Scientist: The target is a bacterial HTH cro/C1-type domain-containing protein: MLHTEKKSEKVAVCFQVPADKLEDIKRIVACLGGQETDSSTEDWRDSFPERHPGIVLRGLRTRDNLTQSLLAKRTGMLQSHISEMEHGSRPIGKTIAKKFAQVFNTDYKIFL

The starting antibody Fv is: VH: DVQLQESGPSLVKPSQTLSLTCSVTGDSSSIQVLSWIRKFPGNRLEYMGYVNNYGIAGYNPSLKSRISITRDTSKNQYYLDLNSVTTEDTATYYCANERLNYWGQGTLVTVSA VL: DIVLTQSPATLSVTPGNSVSLSCRASQSISNYLHWYQQKSHESPRLLIKYASTLESGIPSRFRGRGRGTRFRLSINSVETEDFGMYFCQQSLTPIETFGGGTKLEIK

In silico complex, binder last:
Amino acid sequence: MLHTEKKSEKVAVCFQVPADKLEDIKRIVACLGGQETDSSTEDWRDSFPERHPGIVLRGLRTRDNLTQSLLAKRTGMLQSHISEMEHGSRPIGKTIAKKFAQVFNTDYKIFL
Amino acid sequence: DVQLQESGPSLVKPSQTLSLTCSVTGDSSSIQVLSWIRKFPGNRLEYMGYVNNYGIAGYNPSLKSRISITRDTSKNQYYLDLNSVTTEDTATYYCANERLNYWGQGTLVTVSA
Amino acid sequence: DIVLTQSPATLSVTPGNSVSLSCRASQSISNYLHWYQQKSHESPRLLIKYASTLESGIPSRFRGRGRGTRFRLSINSVETEDFGMYFCQQSLTPIETFGGGTKLEIK
């Protein structure tokens, strides 16, 4: 089950899980400080390892079972702006990053 | 767990302002967005709007300029004001949490001359 | 605005039989569709969230399915306590919208 090869404080592991529990399990792992890795290849993931802040935003929103609409309500933003931020066509500034950090109980710097 | 309860007048005259209060007890810190919904005679539900923890509100365009949703954090209370009411505003009014899984009991407001 | 159209408007059923209720969205809403039950003189009660996930405390005879624009709520072996109004609701876009409802009544 567990594969460990890195010297860092984090390791990658894989599980087979019930499909109807997938979102709950993702949420639990994220709450314990884990990050979902995506083995599928997207254009931006084939480039160098710079993080796309919108991917982090989408991941945390999905972890907490928030729609873009509900996140918009919590933060006072337009839902269209959240969609644009998640797709990378709108930047996430420091003020907005701090609002997201409050919602997700994280360090705002992960969005910068 | 959180409990929600609506209060206010049950009868309002046309052209007046309908004013309701939603009182939150229990785990009030879990309310980050408070919503108002109404049910008309004939069982049609309408989402009216919301207010968040920063005091920022959003409203159904159908209620444009007539609606105000506000909050008083020190009292754990949320307010709905609907101006210039007509008999078409007769409905049961509910407050609910952001996911719409905790609702108040509802309060029937009749708009009648 | 996203319009949700529920059908049928009224569904008559004998207890013990199974039924299926339909909700159609005017545009794709992915799985951001929720089902509520409302009995006379009660507040709406969430049954199914995200199209197919049963809310805690809801009997397993309720089942939701669908994605995109077409959704169904199924009730296996209807019990007498199941009669009342059923509403679908979308949460994809800000001003949430509800379907017009289906009344489930005893045949």

How does it sit?

Colleague: Every structure and binding effect here is computed, not measured. With each chain numbered sequentially, the Fv centres on the target's helical Lys73 and Arg74. VL Glu96 and VH Glu98 form salt bridges with them, respectively, while VH Tyr47 hydrogen-bonds to Lys73 and VH Tyr50 lies against it. Other contacts reach the target's loop around Asn65 and its helical Gln102.

Scientist: VL Tyr50, in CDR-L2, hydrogen-bonds to the backbone of target Asn65. How does tyrosine 50 to isoleucine look for binding?

Colleague: Unremarkable, with predicted binding about unchanged. Isoleucine loses the bond and only grazes target Thr67, suggesting that bond contributes little. The parent sequence, our best so far, stays.

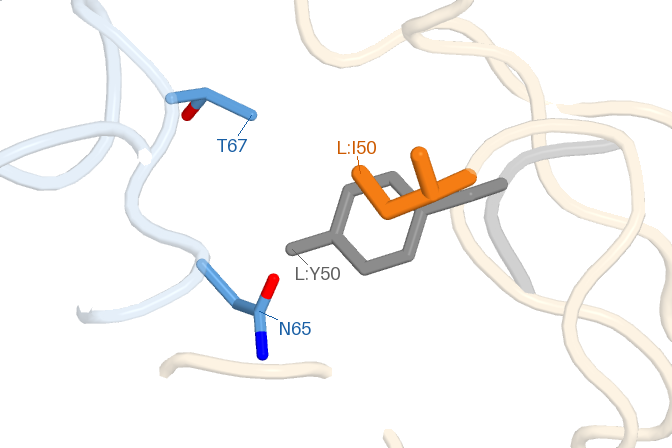
VL tyrosine 50 to isoleucine near target Asn65 and Thr67, with the old side chain gray, the new one orange and target residues blue. Dashes in these pictures mark polar contacts in a single prediction; a bond that most other predictions lack is treated as absent in the text.

Scientist: One candidate combines VH glutamate 98 to aspartate, VL isoleucine 29 to valine and VL serine 91 to glycine. Glu98 touches target Leu70 besides pairing with Arg74, Ile29 has no steady contact, and Ser91 brushes target Thr67 and Ser69. How does it compare with the parent sequence?

Colleague: It is predicted to bind comparably and isn't kept. Asp98 preserves both contacts, Val29 still has no steady partner, and Gly91 remains marginal. The shorter acid apparently reaches Arg74 well enough.

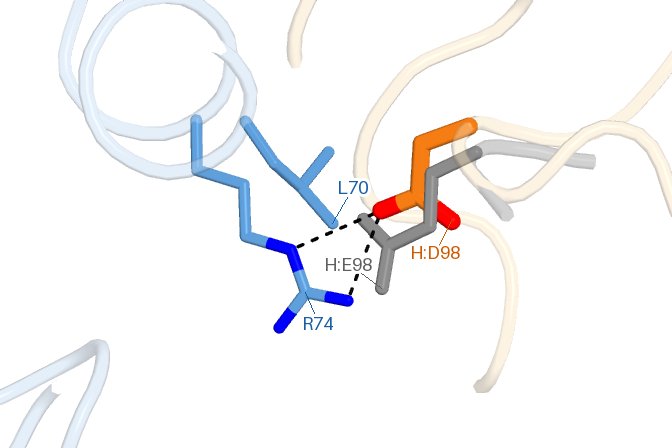
VH glutamate 98 to aspartate, with target Leu70 and Arg74.

Scientist: Does VL serine 91 to histidine, at that lightly touching CDR-L3 position, make a weaker binder?

Colleague: Not weaker, just about equivalent in the prediction. Histidine rests against target Thr67, but the added contact seems to bring little, so the parent sequence stands.

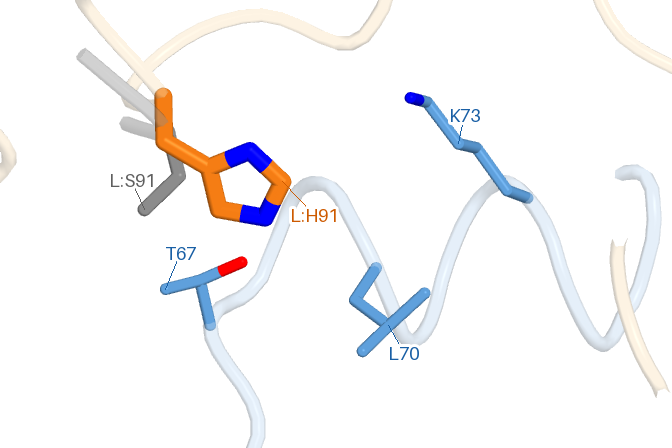
VL serine 91 to histidine, with target Thr67, Leu70 and Lys73.

Scientist: VH Val33, in CDR-H1, nestles against target Lys73 and Arg74. Does valine 33 to glutamate disrupt association?

Colleague: Yes, predicted association is severely disrupted, and the complex can't be placed reliably. An acid might seem suited to two basic neighbours, but both already have acidic partners, and their long hydrocarbon stems may prefer a nonpolar surface.

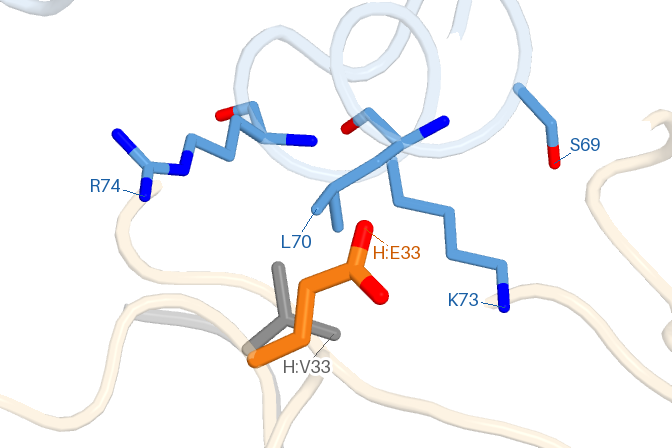
VH valine 33 to glutamate, overlaid on the parent pose, with target Ser69, Leu70, Lys73 and Arg74.

Scientist: VH Asn52, in CDR-H2, hydrogen-bonds to the backbone of target Lys73 and Arg74. Would you expect asparagine 52 to arginine to destabilise the complex?

Colleague: Yes, it is likely to be greatly destabilised. No dependable arrangement emerges. Arginine is probably too long to reproduce those bonds, and it brings positive charge to a positive patch.

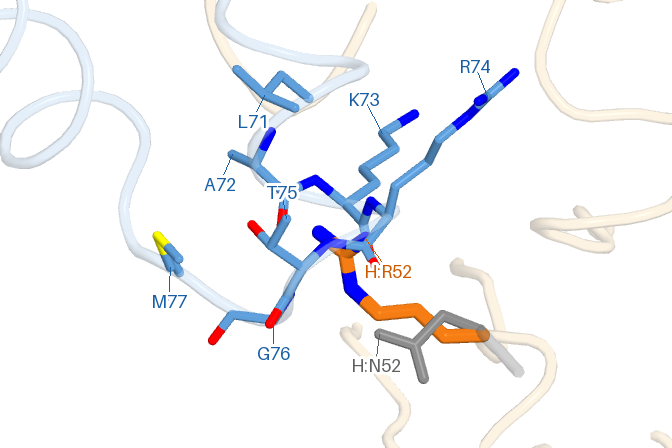
VH asparagine 52 to arginine, overlaid on the parent pose, with target Leu71 through Met77.

Scientist: Back at VH Val33, against target Lys73 and Arg74, how does valine 33 to alanine look?

Colleague: Very poor; predicted binding deteriorates sharply, leaving the geometry uncertain. Alanine adds no charge, so taken with the glutamate result, this suggests valine's branched, nonpolar bulk is what fits.

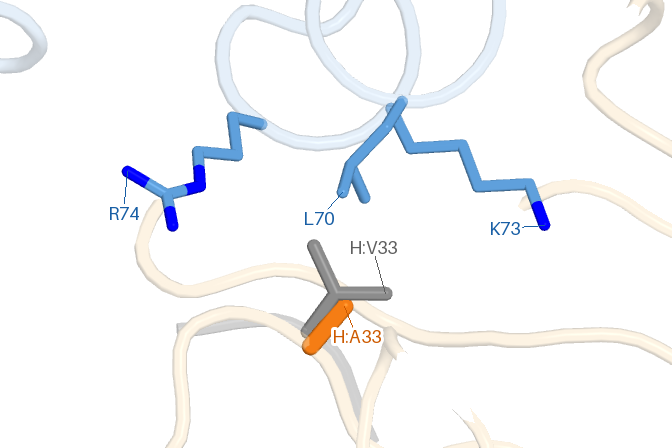
VH valine 33 to alanine, overlaid on the parent pose, with target Leu70, Lys73 and Arg74.

Scientist: VL Tyr32, in CDR-L1, leans on target Thr67. Following tyrosine 32 to tryptophan, how does the candidate compare?

Colleague: It is predicted to bind worse than the parent sequence. Its placement is too uncertain to read contacts from, though the larger ring may fit poorly against that loop.

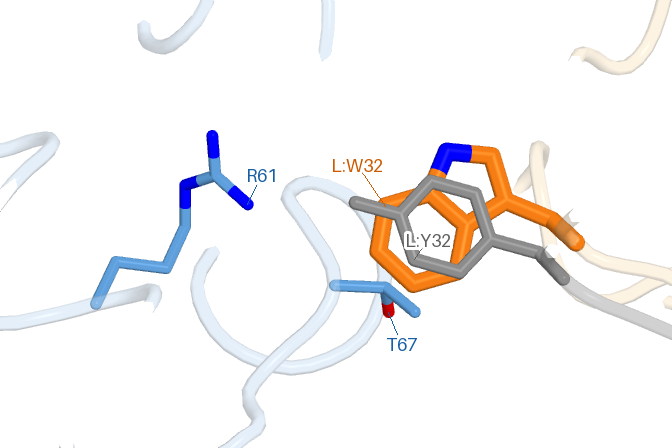
VL tyrosine 32 to tryptophan, with target Arg61 and Thr67.

Scientist: VH Arg99, in CDR-H3, hydrogen-bonds to the backbone of target Asp64 and Asn65 and touches Leu70, but sits near the like-charged Arg74. Does arginine 99 to histidine weaken binding?

Colleague: Yes, the prediction is a weaker binder, with no trustworthy pose. Histidine should ease the repulsion, but perhaps replaces neither the backbone bonds nor the contact with Leu70.

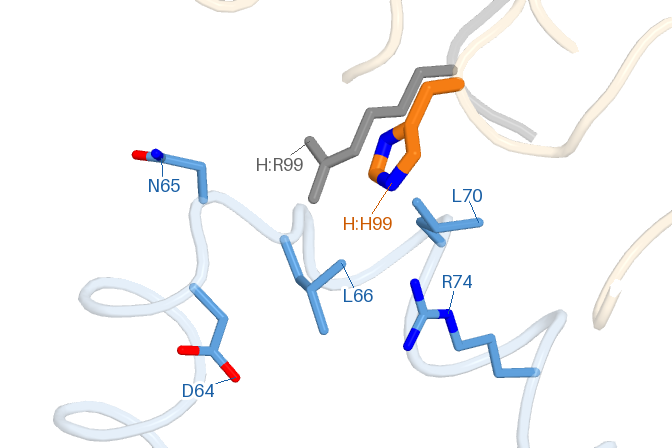
VH arginine 99 to histidine, with target Asp64, Asn65, Leu66, Leu70 and Arg74.

Scientist: Does VH asparagine 52 to glutamine, where the amide bonds to the backbone of target Lys73 and Arg74, disrupt association?

Colleague: Yes, heavily in the prediction, and the binding mode is unresolved. Glutamine keeps the amide and adds just one methylene, so exact reach seems to matter. The starting design remains the parent sequence.

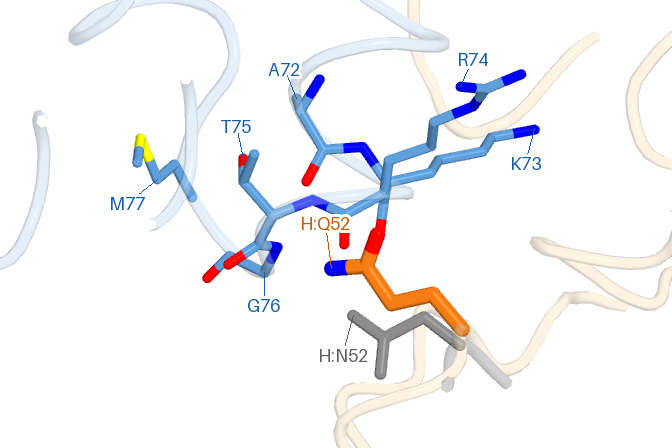
VH asparagine 52 to glutamine, overlaid on the parent pose, with target Ala72 through Met77.

Scientist: VL Pro94, in CDR-L3, rests on target Ser69 and Gln79. Would you expect proline 94 to threonine to destabilise the complex?

Colleague: No, it is likely to be greatly stabilised, and this becomes the parent sequence. Thr94 lies against target Ser69 and Lys73, with backbone hydrogen bonds to both, and VL Leu92 gains a backbone bond to Gln79. Proline lacks a backbone NH and restricts the chain, so replacing it plausibly supplies a donor and lets the loop settle.

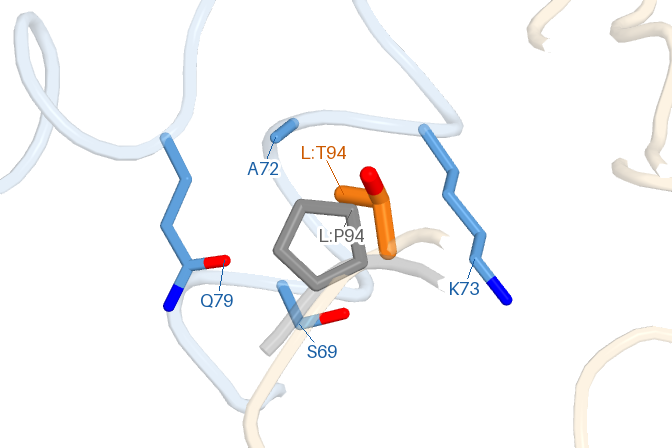
VL proline 94 to threonine, with target Ser69, Ala72, Lys73 and Gln79.

Scientist: Take VH glutamate 98 to glycine, VL serine 91 to asparagine and VL threonine 93 to leucine together. Glu98 meets target Leu70 and Arg74, Ser91 skims target Ser69, and Thr93's backbone bonds to Ser69. How does that look?

Colleague: Very poor; predicted binding falls steeply, with no reliable structure. Losing the Arg74 salt bridge is a plausible cause, but the three edits can't be separated.

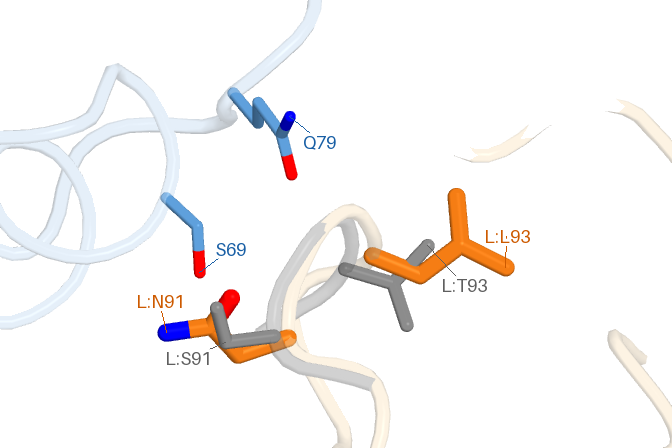
VL threonine 93 to leucine and serine 91 to asparagine, overlaid on the parent pose, with target Ser69 and Gln79.

Scientist: VH Arg99 now bonds to the backbone of target Asn65, still touching Leu70 near Arg74. Following arginine 99 to phenylalanine, how does the candidate compare?

Colleague: It is predicted to bind far worse than the parent sequence. Phenylalanine keeps the Leu70 contact and removes the like charge, but loses the hydrogen bond. In these surroundings, the ring apparently gains nothing to compensate.

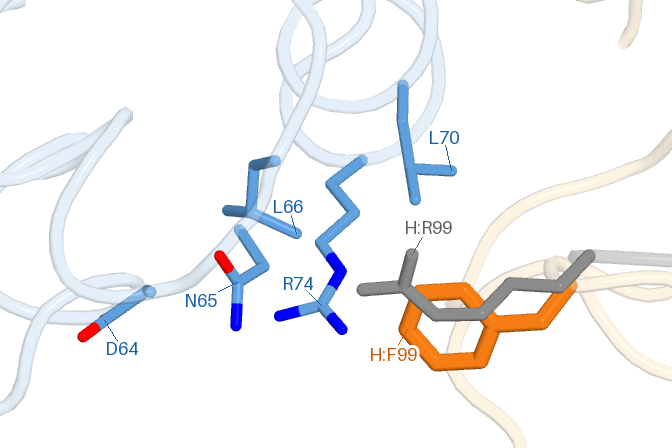
VH arginine 99 to phenylalanine, with target Asp64, Asn65, Leu66, Leu70 and Arg74.

Scientist: VH Tyr54, in CDR-H2, hydrogen-bonds to target Gln102. Does tyrosine 54 to phenylalanine make a weaker binder?

Colleague: Not weaker; predicted stronger, in fact, and it is carried forward. The ring lies against target Lys99 and Gln102, while VH Gln32 gains a hydrogen bond to Arg74. Without the hydroxyl, the ring may settle better along those side chains.

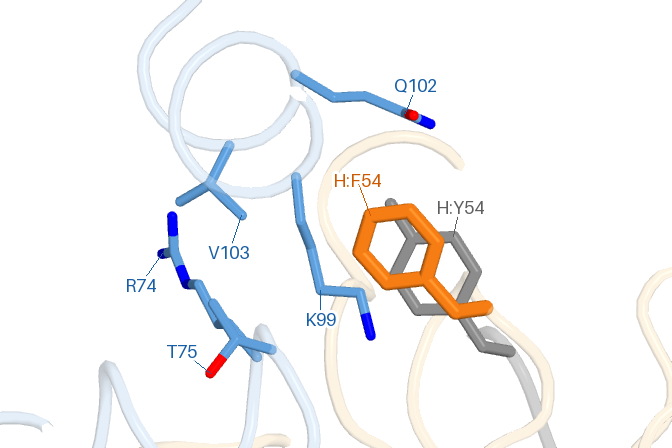
VH tyrosine 54 to phenylalanine, with target Arg74, Thr75, Lys99, Gln102 and Val103.

Scientist: VH Asn52 now lies against target Arg74, besides bonding to the backbone there and at Lys73. Does asparagine 52 to tyrosine disrupt association?

Colleague: Yes, predicted association suffers badly, and no convincing pose appears. Like arginine and glutamine, tyrosine is larger than asparagine, pointing to a tight site that suits a short amide.

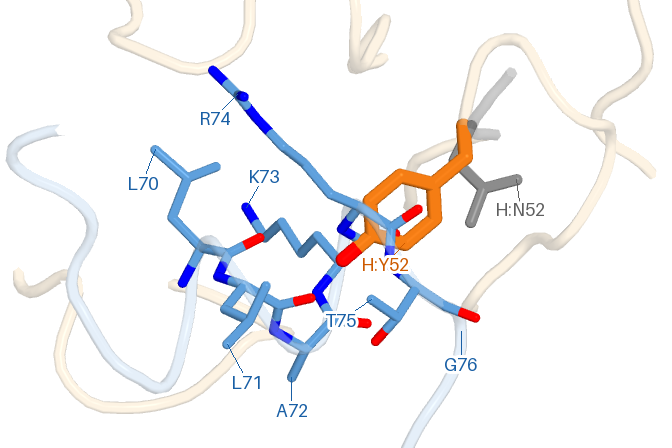
VH asparagine 52 to tyrosine, overlaid on the parent pose, with target Leu70 through Gly76.

Scientist: Consider VH glutamate 98 to aspartate, VH arginine 99 to phenylalanine and VL tyrosine 50 to phenylalanine. Glu98 contacts target Leu70 and Arg74, Arg99 contacts Asn65 and Leu70, and VL Tyr50 now rests on Thr67. Would you expect these to destabilise the complex?

Colleague: No, it is likely stabilised, and all three are kept. Asp98 and VL Phe50 preserve their predecessors' contacts, while Phe99 meets target Leu66 as well as Leu70. VH Gln32 trades its Arg74 bond for one to the backbone of target Val103. Phe99 alone fared far worse, so perhaps its altered surroundings let it cover both leucines. The parent sequence has also changed since then, and no single edit earns the credit.

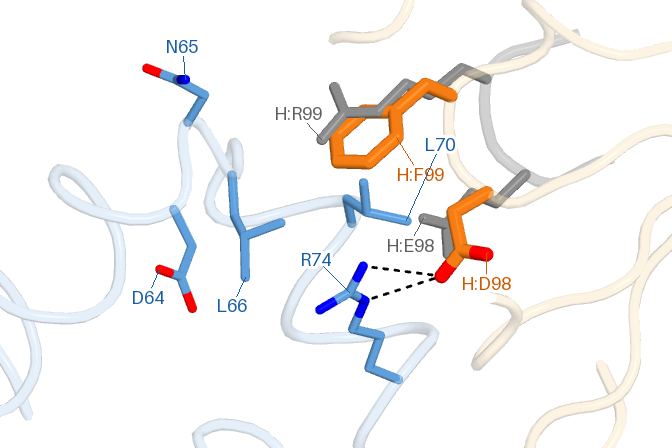
VH arginine 99 to phenylalanine and glutamate 98 to aspartate, with target Asp64, Asn65, Leu66, Leu70 and Arg74.

Scientist: Which design is best overall?

Colleague: That one, with VH Phe54, Asp98 and Phe99, and VL Phe50 and Thr94. It has a confidently modelled interface and far better predicted binding than the start: VH: DVQLQESGPSLVKPSQTLSLTCSVTGDSSSIQVLSWIRKFPGNRLEYMGYVNNFGIAGYNPSLKSRISITRDTSKNQYYLDLNSVTTEDTATYYCANDFLNYWGQGTLVTVSA VL: DIVLTQSPATLSVTPGNSVSLSCRASQSISNYLHWYQQKSHESPRLLIKFASTLESGIPSRFRGRGRGTRFRLSINSVETEDFGMYFCQQSLTTIETFGGGTKLEIK

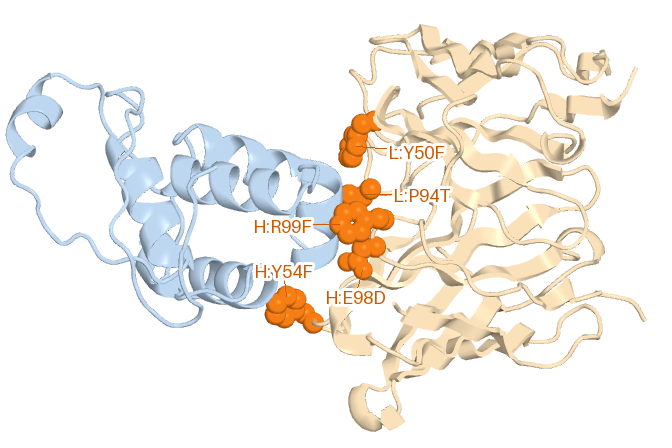
The whole final complex, with the target pale blue, the binder pale orange and side chains that differ from the start as orange spheres.

Scientist: What does this target want from a binder?

Colleague: The predictions favor surrounding target Lys73 and Arg74 with acids at VL 96 and VH 98, tyrosines at VH 47 and 50, valine at VH 33 and asparagine at VH 52, though VL 96 and those tyrosines are never varied. They favor threonine over proline at VL 94, for backbone bonds to target Ser69 and Lys73, and phenylalanine at VH 54, against target Lys99 and Gln102. Phenylalanine at VH 99 suits target Leu66 and Leu70, but helps only as part of a combination. VL 50 and 91 appear tolerant.

They argue against enlarging VH Asn52, shrinking or charging VH Val33, and placing tryptophan at VL 32 or histidine at VH 99. More tentatively, they discourage removing the acid at VH 98.